Designing a nanobody against a GYD domain protein

The target is a GYD domain-containing protein from Pseudomonadota, possibly one domain of a longer chain. Its site is a helical surface mixing nonpolar and charged side chains.

Target sequence: MSYVTVSNWNLESWDDSMLGIAQDKFVPMIQALGATTVSMVRTGDLSMMVVTHYPDGETAKIAAEKISEIRSEAAAEFSMSLVSVQAGEVLASG

Starting nanobody: QVQLQESGGGLVQAGGSLRLSCAASGSSISGRIAGWYRQAPGKQREFVAISFGSFPVYAGSVKGRFTISRDNAKNTVYLQMNSLEPEDTAVYYCNVLAKGRDYWGQGTQVTVSA

Structure prediction before any mutation:
């Protein structure tokens, strides 16, 4: 069954140049670790959400340590704070 | 400000090897995300390899054939490209992320003949 992680972030500031960096660097980096899709969603003026789909929970588990390193580096590079992470199997989709 | 200078591109026959170098100046690349991207004529720029802290990541099409490395003392990022195929023909760009900004080199042409 496919598997999803959701991370929520607060930012100190927003800069539109972050969109290019996310698209050109972070999305492909996360996909190279086994994610099928990555969506980075603006949820407020200084907040965003990262939704990552994996083909199964084992792929997500194998990627988890490296994803945690990516989150730490992104937080330092962009002055962002991780608020929460939720994860689970996809029970229904369309 | 980070300035990047690529070198090592050229013409090579299929099955051959090339090593690209990217010398950085203006700031240290130690601990920074650095990588290689490529763009073939008429196509969008695509990720090739990223050196990220303790581990590299590779595009599926180059995994096992290309190796990214760096020498922090020389402030330089490398891409060793082995078993080259005509589909690897592209302009290769070095990239470094510093202080929330992307920095790009000018690109170096790699041409792989059949």
């Amino acid at each position: 069954m496919s598997y999803v992680t959701v991370s929520n972030w607060n930012l100190e500031s927003w800069d539109d140049s972050m969109l290019g960096i996310a698209q050109d660097k972070f999305v492909p980096m996360i996909q190279a670790l086994g994610a099928t899709t990555v969506s980075m969603v603006r949820t407020g003026d200084l907040s965003m959400m990262v939704v990552t789909h994996y083909p199964d929970g084992e792929t997500a588990k194998i990627a988890a340590e490296k994803i945690s390193e990516i989150r730490s580096e992104a937080a330092a590079e962009f002055s962002m704070s991780l608020v929460s992470v939720q994860a689970g199997e996809v029970l229904a989709s369309g | 400000q980070v300035q990047l200078q690529e070198s090592g591109g050229g013409l090579v026959q299929a099955g051959g090897s090339l090593r690209l170098s990217c010398a950085a100046s203006g700031s240290s690349i130690s601990g920074r995300i650095a990588g290689w991207y490529r763009q073939a004529p008429g196509k969008q720029r695509e990720f090739v390899a990223i050196s990220f802290g303790s581990f590299p990541v590779y595009a599926g099409s180059v995994k096992g054939r290309f190796t990214i490395s760096r020498d922090n003392a020389k402030n330089t990022v490398y891409l060793q490209m082995n078993s080259l195929e005509p589909e690897d023909t592209a302009v290769y760009y070095c990239n470094v992320l510093a202080k929330g900004r992307d920095y790009w080199g000018q690109g170096t042409q790699v041409t792989v003949s059949a």

Every structure and outcome here comes from computation, and none from experiment. Numbering runs sequentially along each chain, without an antibody scheme. Each round alters the current lead, the best design so far. Swapped residues belong to the nanobody, and the partners they touch belong to the target.

1. We begin with Ile50Val, Phe52Tyr, Gly100Arg and Asp102Ser. In CDR2, Ile50 touches Lys25 and Met29, while Phe52 lies against Met29, Glu69, Ile70 and Glu73. In CDR3, Gly100's backbone hydrogen-bonds to Glu77, and Asp102 touches Ile21 and forms a salt bridge with Lys25. Does the binder become less sticky? Result: Yes, far less, by prediction. No reliable complex emerges, and we cannot single out one swap.

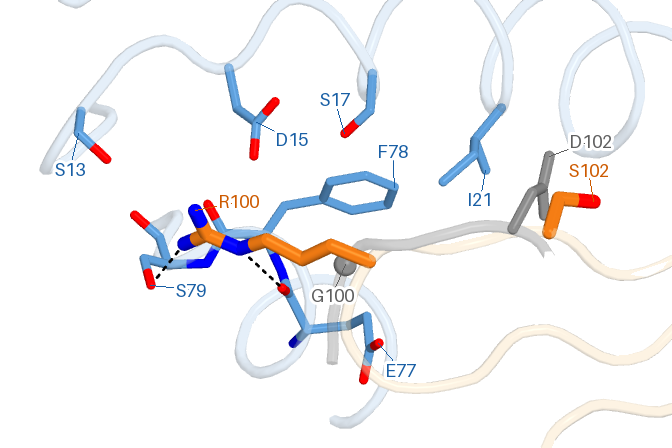
Gly100Arg and Asp102Ser near target Ile21 and Glu77, with old side chains gray, new ones orange and target residues blue. Dashes in these pictures mark polar contacts in a single prediction; the text follows the consensus of the predictions, so the two can differ.

2. Gly53Arg changes a CDR2 residue with no steady partner. Is binding up, down or flat? Result: Up, in the prediction. Arg53 forms a salt bridge with Glu73, probably helping by pairing a positive charge with an acidic patch. This becomes the current lead.

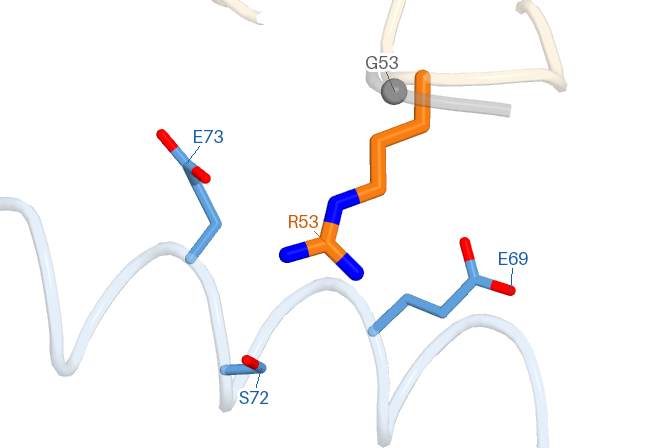
Gly53Arg near target Glu69, Ser72 and Glu73.

3. Ala98 in CDR3 only grazes Glu77. True or false: Ala98Thr favors binding? Result: False; predicted binding is about unchanged. Threonine also just brushes Glu77, so its hydroxyl apparently adds little. We keep alanine.

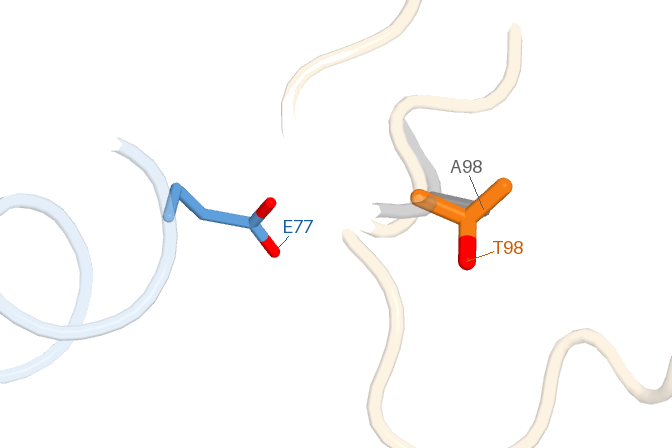
Ala98Thr beside target Glu77.

4. Consider Phe52Tyr, Phe55Val, Asn95Ile and Arg101Ala. Phe52 covers Met29 and its neighbors, and Phe55 in CDR2 rests against Lys66. In CDR3, Asn95 hydrogen-bonds to Lys25 and Arg101 skims Ile21. Is this a downgrade? Result: Yes, a large predicted one. The nanobody has no dependable placement, and this round alone cannot apportion the loss.

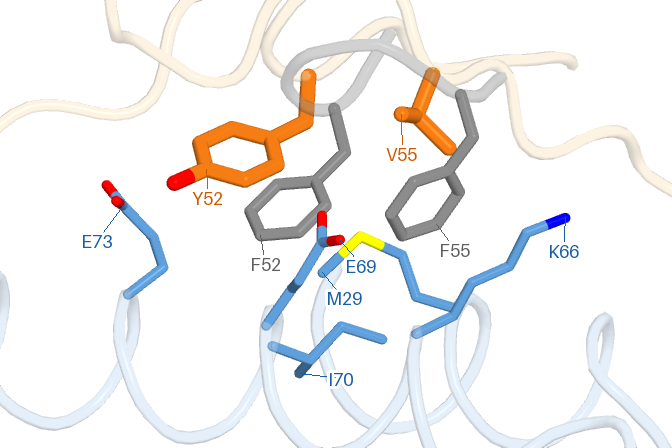
Phe52Tyr and Phe55Val overlaid on the earlier pose, near target Met29, Lys66, Glu69, Ile70 and Glu73.

5. Now Asn95Ile alone replaces that hydrogen-bond partner of Lys25. Is affinity likely to rise or fall? Result: It is predicted to fall sharply, with no convincing complex. This swap could by itself account for round 4. A branched, greasy side chain may sit badly beside the lysine's charged tip.

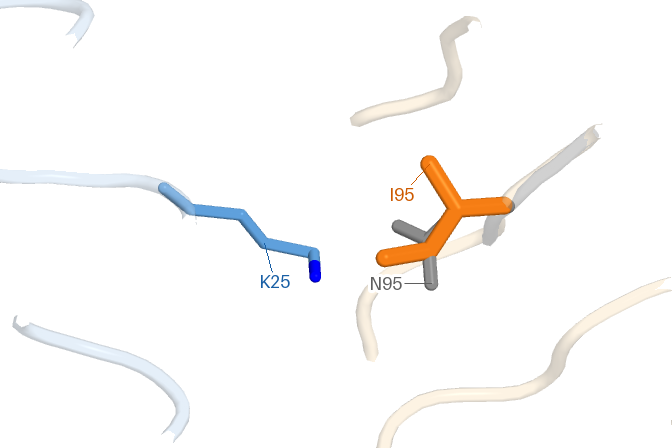
Asn95Ile overlaid on the earlier pose, beside target Lys25.

6. Phe55Ile replaces the ring against Lys66. Does it do anything to binding? Result: Yes, it greatly weakens predicted binding, leaving the docking uncertain. Being hydrophobic is apparently not enough here; isoleucine branches near the backbone and may lack the reach or shape.

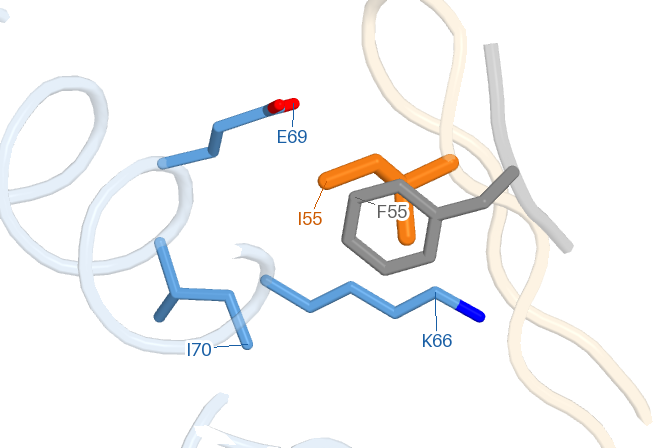
Phe55Ile near target Lys66, Glu69 and Ile70.

7. Tyr58Trp enlarges a CDR2 residue that brushes Ala32. Is the binder less sticky? Result: No, about equally sticky in the model. Tryptophan finds no lasting partner, suggesting a peripheral position. Tyrosine stays.

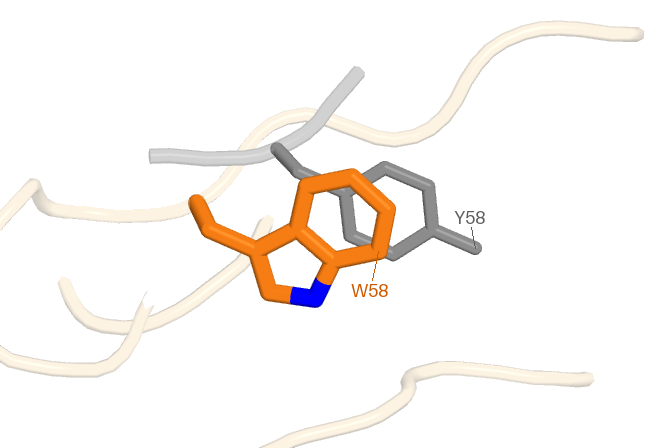
Tyr58Trp, with no target residue near enough to draw.

8. Take Phe52Lys, Leu97Arg, Ala98Arg and Gly100Lys. Phe52 lies over Met29 and Ile70, and Leu97 in CDR3 nestles among Ile21, Lys25, Phe26 and Glu77. Ala98 and Gly100 also meet Glu77. Up, down or flat? Result: Far down, by prediction, with no credible complex. Despite the nearby glutamates, putting charges into nonpolar packing sites is plausibly costly, though no swap is isolated.

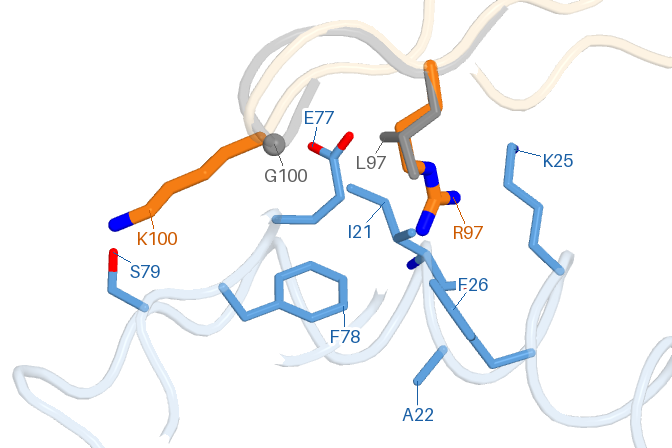
Leu97Arg and Gly100Lys overlaid on the earlier pose, near target Ile21, Lys25, Phe26 and Glu77.

9. Leu97Tyr alone changes the residue among Ile21, Lys25, Phe26 and Glu77. True or false: it favors binding? Result: False; it is predicted to disfavor binding strongly. No reliable arrangement appears, perhaps because a spot that suits leucine cannot house a longer, polar-tipped side chain.

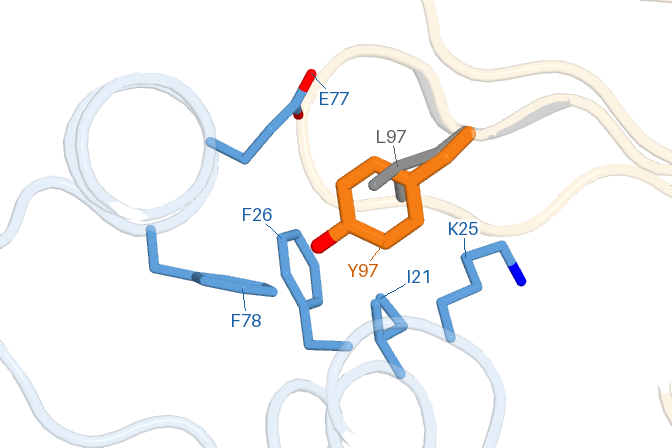
Leu97Tyr overlaid on the earlier pose, near target Ile21, Lys25, Phe26 and Glu77.

10. Next come Ile33Arg, Phe52Ala, Phe55Met and Gly100Ser. Ile33 in CDR1 touches Phe26 and Glu73, Phe52 covers Met29 and Ile70, Phe55 meets Lys66, and Gly100 bonds to Glu77. A downgrade? Result: Yes, a severe computed one, without a trustworthy complex. Lost nonpolar packing at 33 and 52 is a plausible cause, but the swaps cannot be separated.

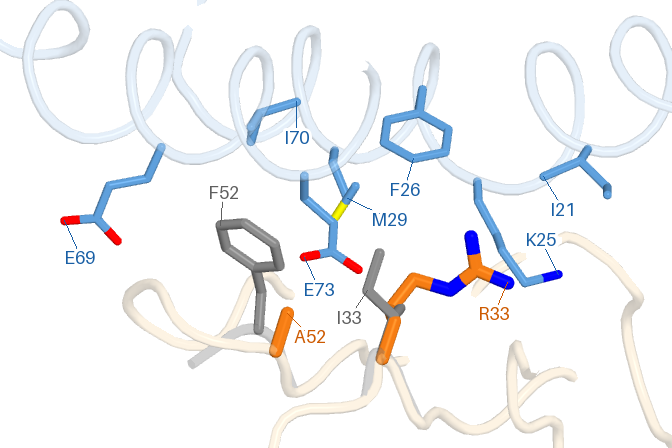
Ile33Arg and Phe52Ala overlaid on the earlier pose, near target Phe26, Met29, Ile70 and Glu73.

11. Ala98Pro alters the light contact with Glu77. Will affinity be gained or lost? Result: Lost, the prediction says. Proline still grazes Glu77, but contacts shift elsewhere: binder Ile33 loses Phe26 and binder Phe52 loses Glu69, while binder Ser54 gains a hydrogen bond to Glu69. Proline's constrained backbone may reshape CDR3 and tilt the nanobody.

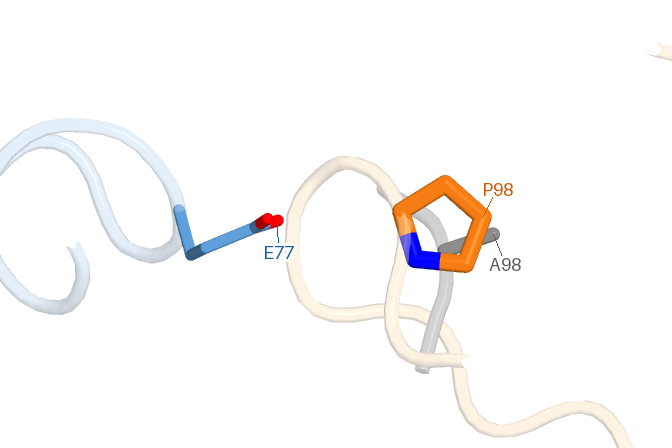
Ala98Pro beside target Glu77.

12. Phe55Gln puts an amide where the ring meets Lys66. Does binding change at all? Result: Yes, modelled binding weakens greatly, and no placement is convincing. Glutamine has length, but is probably too polar for this position.

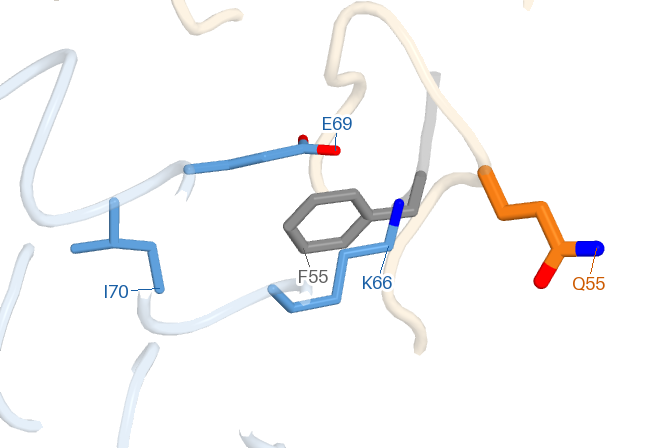
Phe55Gln near target Lys66, Glu69 and Ile70.

13. Tyr58Asp changes the residue skimming Ala32. Less sticky? Result: Yes, predicted to be less sticky. Aspartate still skims Ala32, and binder Ser54 gains a hydrogen bond to Glu69, so the contacts do not explain the decline.

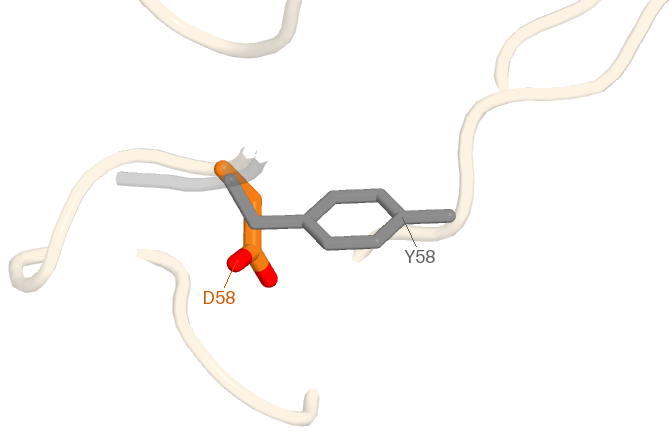
Tyr58Asp, with no target residue within drawing range.

14. Phe52Trp enlarges the ring against Met29, Glu69, Ile70 and Glu73. Up, down or flat? Result: Far up, as computed. Tryptophan keeps the same partners, and its broader ring probably covers the methionine, isoleucine and glutamate stems more fully. This is now the current lead, with Arg53 retained.

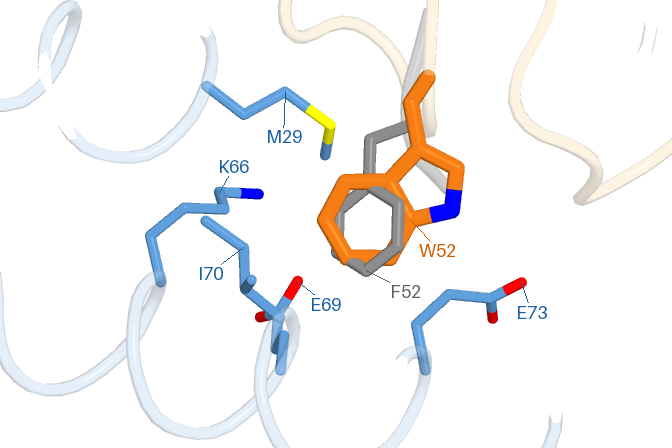
Phe52Trp among target Met29, Glu69, Ile70 and Glu73.

15. In the current lead, Phe55 reaches Met29, Ala32, Leu33 and Lys66. True or false: Phe55Ser favors binding? Result: False; predicted binding suffers badly. Serine makes only a backbone hydrogen bond to Lys66, and binder Trp52 and Ile33 both lose Met29. Binder Arg45 gains a salt bridge with Asp24, but this apparently cannot replace the nonpolar packing.

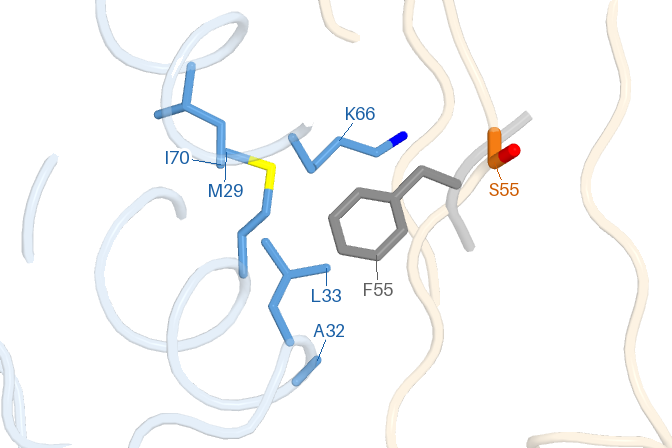
Phe55Ser near target Met29, Ala32, Leu33 and Lys66.

16. Ala98Ile adds bulk where alanine brushes Glu77. Is it a downgrade? Result: No, essentially a lateral move in the prediction. Isoleucine's contact is just as faint, suggesting room to spare. The current lead stands.

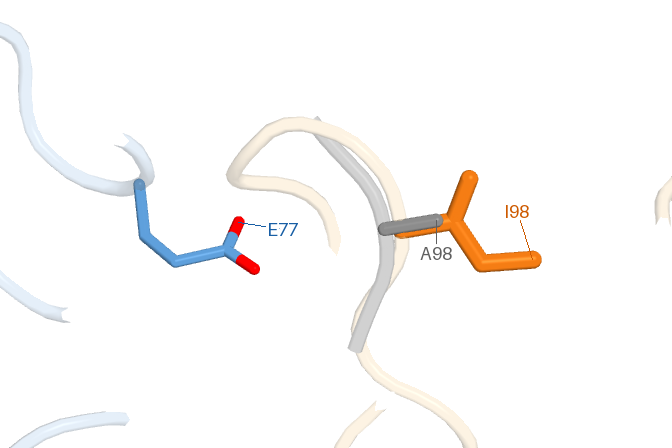
Ala98Ile beside target Glu77.

17. Asp102Gly removes the side chain that touches Ile21 and pairs with Lys25. Gain or loss of affinity? Result: A large predicted loss, with no dependable complex. The salt bridge likely anchors CDR3, although glycine may also loosen the loop. Serine in round 1 removed the same charge.

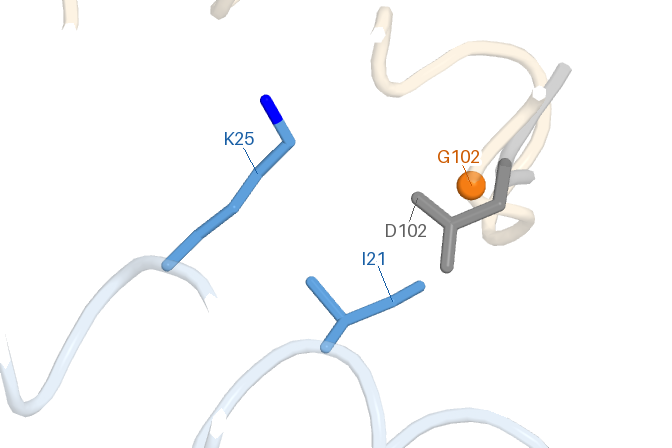
Asp102Gly near target Ile21 and Lys25.

18. Ala34Val changes a CDR1 residue without a regular partner. Does it do anything? Result: Not really; it is computed to be neutral. Valine makes no steady contact either, which probably explains why. Alanine stays.

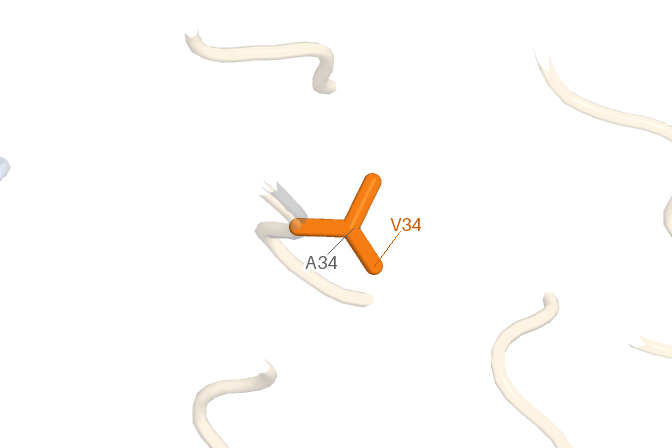
Ala34Val, with no target residue close enough to show.

19. Consider Phe55Met, Pro56Leu, Asn95Gly and Ala98Ile. Phe55 touches Met29, Ala32, Leu33 and Lys66, while Pro56 in CDR2 has no steady partner. Asn95 hydrogen-bonds to Lys25, and Ala98 grazes Glu77. Less sticky? Result: No, predicted to be stickier, and all four swaps carry forward. Met55 keeps Met29, Leu33 and Lys66, Leu56 has no lasting contact, Gly95 skims Lys25, and Ile98 still grazes Glu77. Binder Arg45 gains a salt bridge with Asp24, binder Trp104 also meets Asp24, and binder Ile50 reaches Pro28. Flexible methionine and tiny glycine may let the nanobody settle differently, but no swap can claim the credit. Asn95's hydrogen bond is dispensable in this setting, so round 5 more likely reflects a poor fit for isoleucine.

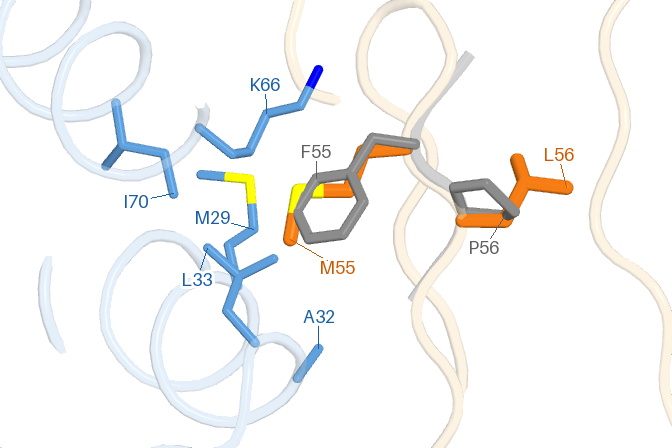
Phe55Met and Pro56Leu near target Met29, Leu33 and Lys66.

The best design overall comes from round 19 and carries Phe52Trp, Gly53Arg, Phe55Met, Pro56Leu, Asn95Gly and Ala98Ile. Its interface is confidently modelled, and its predicted binding is far better than the start's.

Final nanobody: QVQLQESGGGLVQAGGSLRLSCAASGSSISGRIAGWYRQAPGKQREFVAISWRSMLVYAGSVKGRFTISRDNAKNTVYLQMNSLEPEDTAVYYCGVLIKGRDYWGQGTQVTVSA

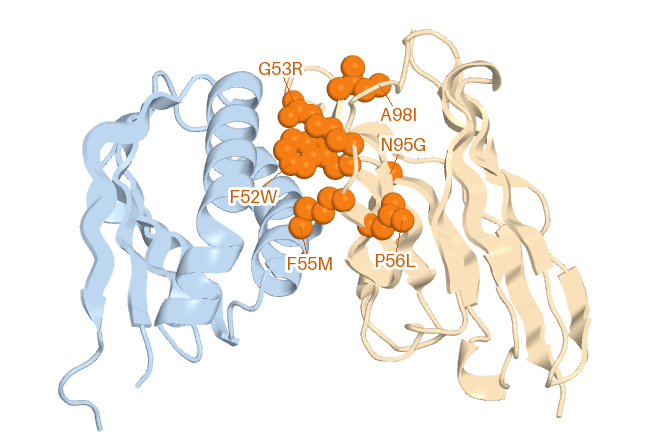
The whole final complex, with the target pale blue, the binder pale orange and side chains differing from the start as orange spheres.

So what does this target want? The predictions favor nonpolar cover around its Met29: a broad tryptophan at binder position 52, and phenylalanine or, in the final combination, methionine at 55. Leucine suits position 97, against the target's Ile21 and Phe26. Binder Ile33, Ile50 and Val57 complete the packing, though none is tested alone.

Around this core, the predictions favor complementary charges, with binder Arg53 facing the target's Glu73 and binder Asp102 facing its Lys25. In the final model, the nanobody's framework residues Tyr37, Arg45 and Trp104 meet the target's Asp24, and the backbone at binder 99 and 100 holds the target's Glu77.

Binder position 95 accepts asparagine or, alongside other swaps, glycine, while 34, 58 and 98 allow some variation. The predictions argue against isoleucine or polar side chains at 55, isoleucine at 95, tyrosine at 97, proline at 98, aspartate at 58, and stripping away the acidic side chain at 102.